# Side-chain changes in a minibinder against an Acidihalobacter endonuclease domain-containing protein

Target sequence: MSAALKKRFGSAVTLQYRGAVAGRRFVLDAAIVQALIAIEVDGWQHHGRFLSDFKRDREKDRALTLAGWRVLRFTAGEIRGDVQKCVQVIERALWMNR

Starting binder: SKEERIKEEAKKAVIKIIKEHVKKGGSLESLLQKLQEIFIKEIEKAEKEGSEEKALFAYGMRNMSSGVFVLEVIEELQ

Backbone model:
């Protein structure tokens, strides 16, 4: 995914971005910061197994939303199967922001 | 199984939200924001009640709200 993002968006995309939420230590897998687009690769296996997982996920998702981030999520399977469709979703989000 | 049934119910709920949103002429951006708000509410509800069934439903919706799945459902409507 990282190579496809850099090929398409160049310096507009930042990998492993810190600073999405002031005063918090959230790290985004990738971001298009000027458009407030957060790009996250979600694992399937372990989400929702414990109440503490819910609390942590909710806090991050809420904080990103309040800070104005549009969060685009992709699974590893989606990336492996069709990374260009993942890029297409990001492109559509950028176009709609205009 | 119960888990599979709940996941299927979550998938159907997301598809219904997408279809209604597209019918209204809503944008992809507003749809993704709406889905985010909905599953945040469902997670909060599951946490407050201590309900693993509701947590599984909320995470099922979150998983079905991926950008590729949402785009694919929109494309099938066209």
């Amino acid at each position: 995914m990282s190579a496809a993002l850099k090929k398409r968006f160049g310096s507009a995309v930042t990998l492993q971005y810190r600073g999405a939420v002031a005063g918090r230590r959230f790290v985004l897998d990738a971001a298009i910061v000027q458009a407030l687009i957060a790009i996250e690769v979600d694992g399937w296996q372990h989400h929702g197994r414990f109440l503490s997982d819910f609390k942590r996920d909710r806090e991050k998702d809420r904080a990103l939303t309040l800070a104005g981030w549009r969060v685009l999520r992709f699974t590893a399977g989606e990336i492996r199967g069709d990374v260009q469709k993942c890029v297409q979703v990001i492109e559509r989000a950028l176009w709609m922001n205009r | 199984s119960k888990e599979e049934r709940i996941k299927e119910e979550a998938k159907k709920a997301v598809i219904k939200i997408i279809k209604e949103h597209v019918k209204k002429g809503g944008s992809l951006e507003s749809l993704l924001q709406k889905l985010q708000e909905i599953f945040i509410k469902e997670i909060e509800k599951a946490e407050k009640e201590g309900s693993e069934e509701k947590a599984l439903f909320a995470y099922g919706m979150r998983n079905m709200s991926s950008g590729v799945f949402v785009l694919e459902v929109i494309e099938e409507l066209q």

The target was an endonuclease domain-containing protein from Acidihalobacter, possibly just one domain of it. The 78-residue binder initially lay across a site combining charged residues (Asp42, Arg58, Asp61, Arg73) with nonpolar ones (Phe54, Phe74, Val89).

Every structure and effect on binding described here came from computation, not experiment. Each trial modified the current lead, initially the starting binder, and was compared with it. Residues are the binder's unless identified as the target's.

## Trial 1: glutamate in place of Arg62, aspartate in place of Ile74

The pair was predicted to be deleterious, and no reliable pose emerged. Arg62, in helix 3, had formed salt bridges with target Asp42 and Asp61, which glutamate would probably repel. Ile74, in helix 4, had made no consistent contact.

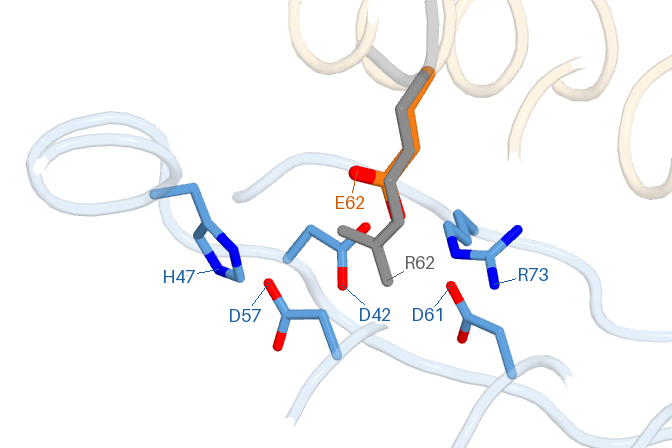
Glutamate (orange) in place of Arg62 (gray), overlaid on the earlier pose, near target Asp42, Asp61 and Arg73 (blue). Throughout, dashed lines are the polar contacts of just the one model drawn; the description keeps to bonds found in a majority of the models.

## Trial 2: aspartate in place of Glu47, asparagine in place of Arg62

This variant was expected to be a weaker binder, and its placement was uncertain. Glu47, in helix 2, had paired with target Arg58, a longer reach for aspartate. Neutral asparagine could not reproduce the salt bridges of Arg62.

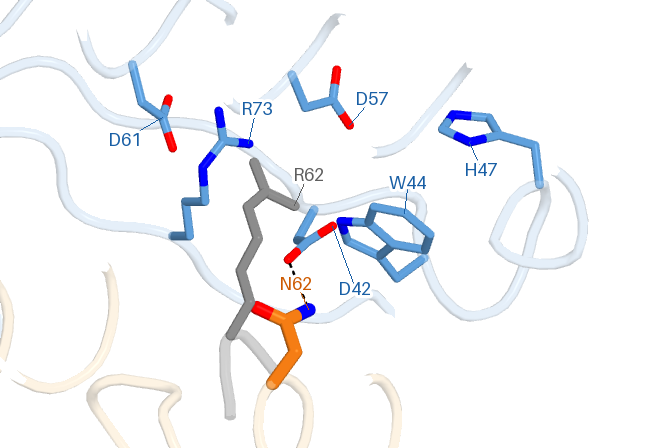
Asparagine in place of Arg62, near target Asp42, Asp61 and Arg73.

## Trial 3: arginine in place of Glu44, alanine in place of Val68

The modelled interface deteriorated, leaving no dependable pose. Glu44, in helix 2, had met target Arg58 and Arg62, unpromising neighbours for another arginine. Val68, in helix 4, had nestled against target Phe74, Glu78, Lys85 and Cys86, where alanine would fill less space.

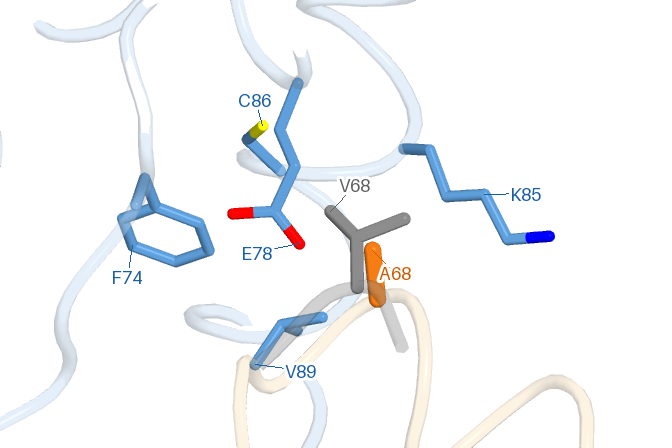
Alanine in place of Val68, near target Phe74, Lys85 and Cys86.

## Trial 4: aspartate in place of Phe39, tyrosine in place of Gly50, histidine in place of Tyr59, tyrosine in place of Glu75

Together these were predicted to be damaging, and the new contacts could not be trusted. Phe39 (helix 2) had rested on target Asp61 and Arg73, while loop residue Gly50 grazed target Leu51. Tyr59 (helix 3) had covered target Phe54 and hydrogen-bonded to target Asp57, and Glu75 (helix 4) had paired with target Lys85. Aspartate beside a target carboxylate was one of several possible causes.

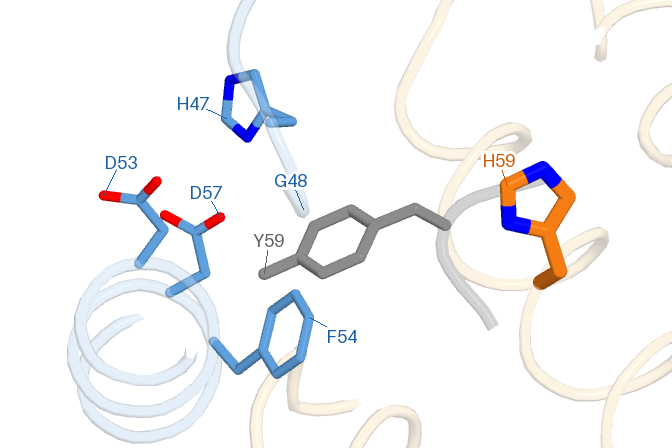
Histidine in place of Tyr59, overlaid on the earlier pose, near target His47, Phe54 and Asp57.

## Trial 5: valine in place of Ile40, aspartate in place of Glu44

These helix 2 changes were predicted to be neutral. Valine still touched target Asp61 and added target Arg62, while aspartate formed salt bridges with target Arg58 and Arg62. Ile43 lost target Phe54, so gains and losses may have cancelled. The lead was unchanged.

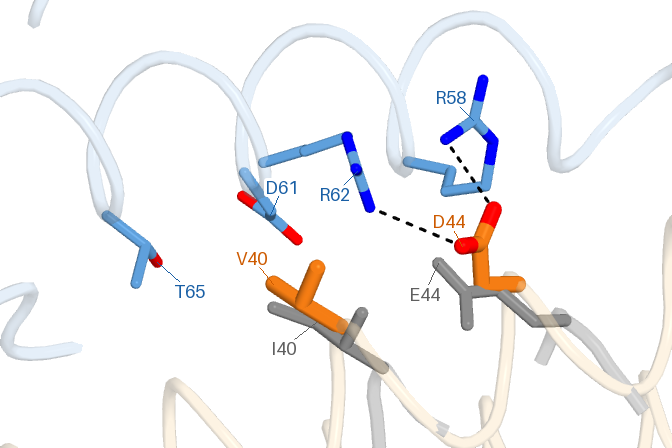
Valine in place of Ile40 and aspartate in place of Glu44, near target Arg58, Asp61 and Arg62.

## Trial 6: tyrosine in place of Ala55, alanine in place of Arg62, asparagine in place of Gly67, leucine in place of Ile74

A weaker binder was expected, with no well-defined pose. Ala55 (helix 3) had sat against target Phe54, and Gly67 (helix 4) had made a backbone hydrogen bond with target Arg73. Larger residues might have crowded either spot, but the Arg62 salt bridges were also removed.

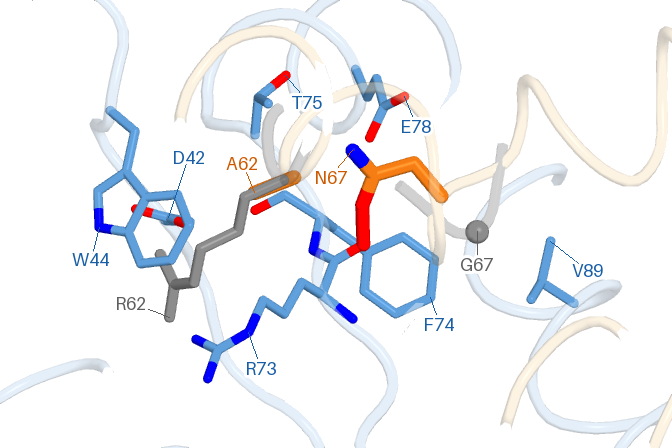
Alanine in place of Arg62 and asparagine in place of Gly67, near target Asp42, Arg73 and Phe74.

## Trial 7: tyrosine in place of Glu47, arginine in place of Ser66, lysine in place of Leu71, aspartate in place of Glu75

The set was predicted to be deleterious, and the binder could not be placed reliably. Loop residue Ser66 had hydrogen-bonded to target Glu78. Leu71 (helix 4) had leaned on target Val89 and Arg92, probably a poor setting for a positive charge. Both replaced glutamates had made salt bridges, so the cause stayed open.

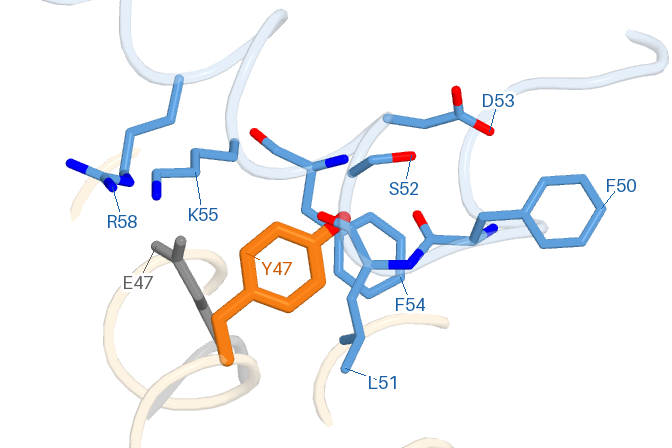
Tyrosine in place of Glu47, overlaid on the earlier pose, near target Phe54, Lys55 and Arg58.

## Trial 8: leucine in place of Tyr59, serine in place of Asn63

These helix 3 changes were predicted to be tolerated, although an uncertain pose left that in doubt. Leucine lacked the hydroxyl that tyrosine offered target Asp57, and Asn63 had touched target Trp44. The contacts did not explain the tie, and the lead stood.

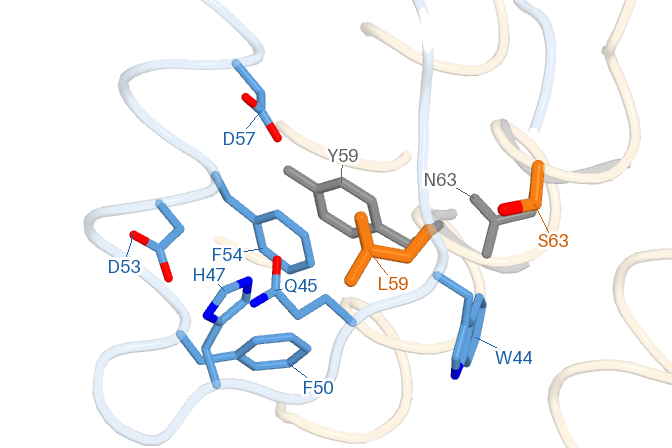
Leucine in place of Tyr59 and serine in place of Asn63, near target Trp44, Phe54 and Asp57.

## Trial 9: proline in place of Glu47, alanine in place of Arg62

Again the modelled interface deteriorated, without a credible pose. Neither replacement could keep the original salt bridges, and proline may have distorted helix 2.

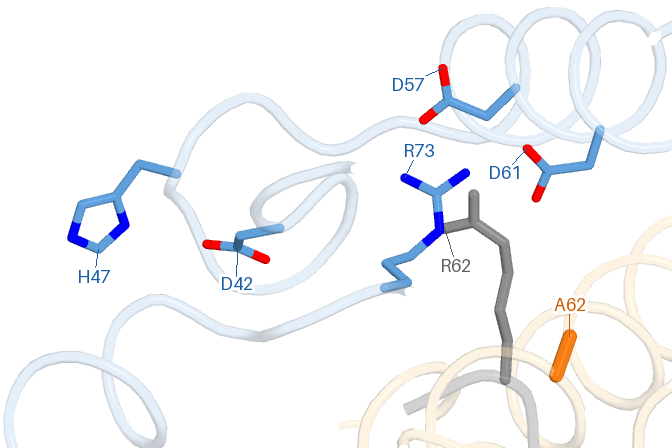
Alanine in place of Arg62, near target Asp42, Asp61 and Arg73.

## Trial 10: phenylalanine in place of Glu29, tyrosine in place of Ile40

This helix 2 variant was expected to be a much stronger binder and became the current lead. Phenylalanine gave up a salt bridge to target Arg70 but lay against target Arg70, Leu72 and Ala93. Where isoleucine had only touched target Asp61, tyrosine hydrogen-bonded to it and to the target's Asp57 backbone, also contacting target Arg58. The pose shifted, and either ring, or both, could have driven the gain.

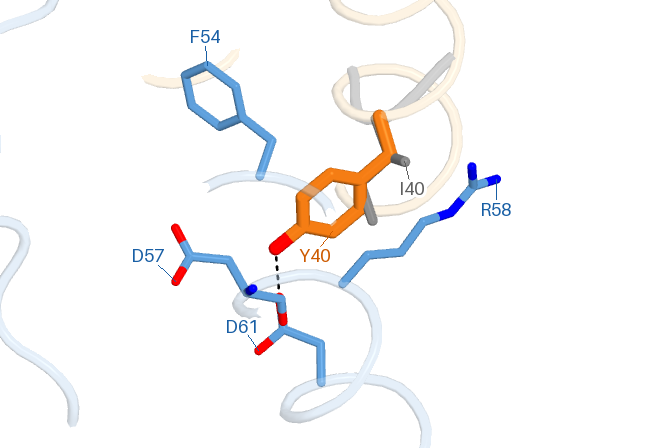
Tyrosine in place of Ile40, with the old binder overlaid on the new pose, near target Asp57, Arg58 and Asp61.

## Trial 11: aspartate in place of Phe29, leucine in place of Phe39

The pair was predicted to be severely damaging. Aspartate restored the salt bridge to target Arg70 but lost target Leu72 and Ala93, suggesting that nonpolar coverage mattered more than charge here. Leucine lost the faint contact of Phe39 with target Phe54. The pose also moved, separating Tyr40 from target Asp57.

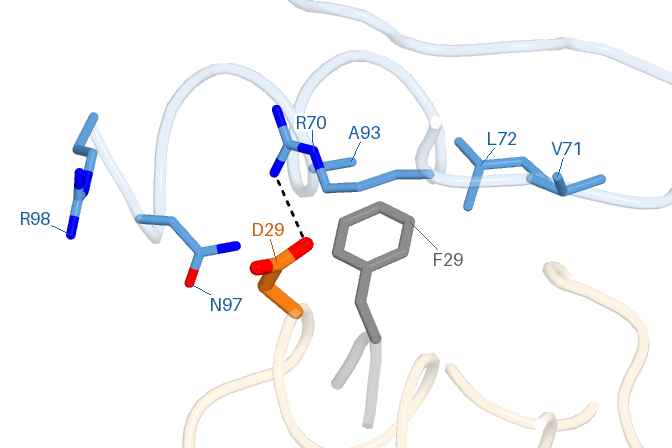
Aspartate in place of Phe29, near target Arg70, Leu72 and Ala93.

## Trial 12: aspartate in place of Gln33, asparagine in place of Gly67

The modelled interface deteriorated sharply. Position 33, in helix 2, remained marginal, brushing target Thr65 and now Arg70. Asparagine kept the backbone bond to target Arg73 and reached target Leu72, Phe74 and Val89, possibly burying its polar amide at a cost. Tyr40 also lost its hydrogen bond to the target's Asp57 backbone.

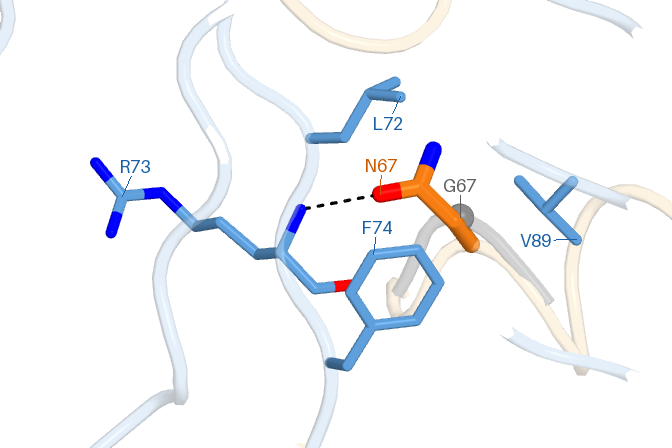
Asparagine in place of Gly67, near target Leu72, Arg73, Phe74 and Val89.

## Trial 13: aspartate in place of Glu3, isoleucine in place of Leu28

A much weaker binder was expected. Position 3, in helix 1, lost only a glancing contact with target His46, and position 28, in helix 2, still touched target Met96. These contacts did not account for so large a drop.

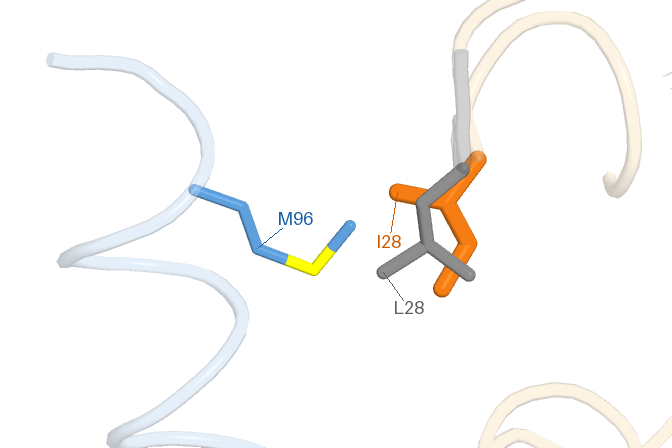
Isoleucine in place of Leu28, beside target Met96.

## Trial 14: tryptophan in place of Phe29, aspartate in place of Glu75

These changes were predicted to be beneficial and were carried forward. Tryptophan kept target Arg70, Leu72 and Ala93 and extended to target Ile37. Aspartate preserved the salt bridge that Glu75 by then made with target Arg92. The larger ring was the likelier contributor, though it was not tested alone.

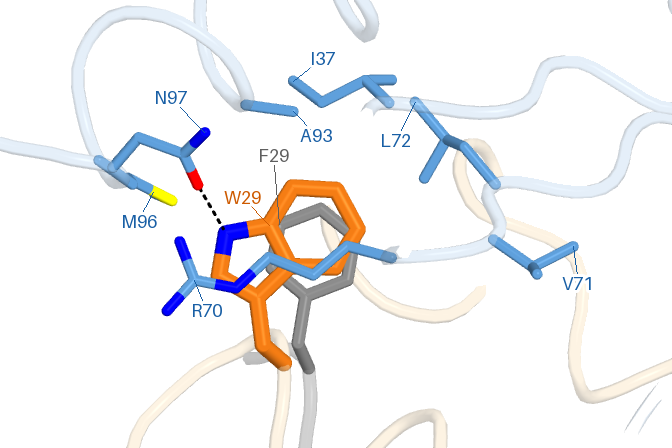
Tryptophan in place of Phe29, near target Ile37, Arg70, Leu72 and Ala93.

## Trial 15: valine in place of Leu28, asparagine in place of Gln36, methionine in place of Glu44, proline in place of Gly67

The modelled interface improved, making this the current lead. Valine retained target Met96. Asn36, in helix 2, hydrogen-bonded to target Asp61, which glutamine had only touched. Methionine gave up a salt bridge to target Arg58 and spread across target Leu51, Phe54, Lys55 and Arg58, while Glu37 took up target Arg58 and Arg62.

Proline, lacking a backbone NH, lost the hydrogen bond to target Arg73 but set a nonpolar ring against target Leu72, Phe74 and Val89. Broader hydrophobic packing may have outweighed the lost polar contacts, though no single change could be credited.

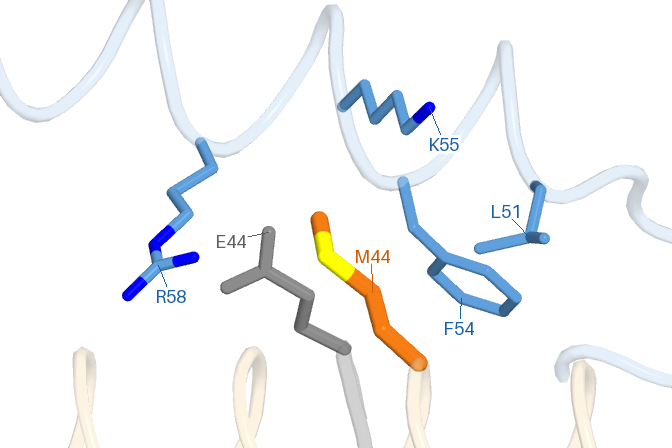
Methionine in place of Glu44, near target Leu51, Phe54, Lys55 and Arg58.

## Trial 16: glutamate in place of Val28, leucine in place of Glu47

This combination was predicted to be strongly deleterious. Glutamate kept target Met96 and gained a salt bridge to target Arg92, while leucine kept target Phe54 and added target Leu51. However, Trp29 lost target Leu72, Ala93 and Met96, which plausibly outweighed those additions.

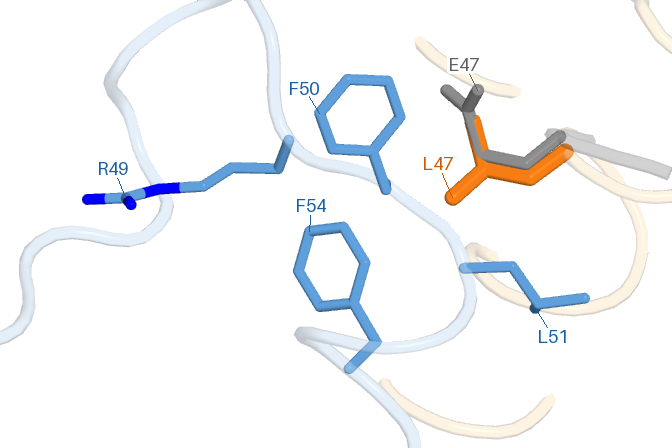
Leucine in place of Glu47, near target Leu51 and Phe54.

## The resulting design and the target's preferences

The best design came from trial 15 and combined the changes of trials 10, 14 and 15. It had a confidently modelled interface and was expected to be a far stronger binder than the start.

Final binder: SKEERIKEEAKKAVIKIIKEHVKKGGSVWSLLQKLNEIFYKEIMKAEKEGSEEKALFAYGMRNMSSPVFVLEVIDELQ

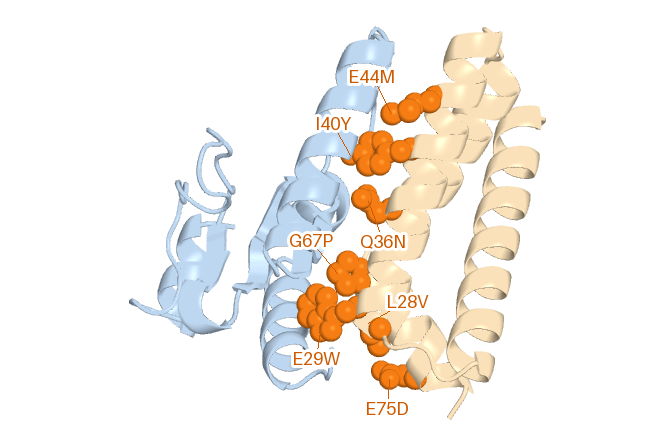
The final complex, with the target pale blue, the binder pale orange and side chains differing from the start as orange spheres.

The predictions favored a large aromatic at position 29, over target Ile37, Leu72, Ala93 and Met96, and tyrosine at 40, hydrogen-bonded to target Asp61 alongside Asn36. They also favored nonpolar side chains at 44, against target Leu51 and Phe54, and at 67, 68 and 71, around target Phe74 and Val89. Charged partners completed the interface: Arg62 for target Asp42, Glu37 for target Arg58 and Arg62, and an acid at 75 for target Arg92.

Variants that replaced Arg62, put an acid at 28 or asparagine at 67, or returned an acid to 29 were all disfavored, though each carried other changes. Overall, the predictions favored covering the target's nonpolar patches over adding salt bridges at the expense of that packing.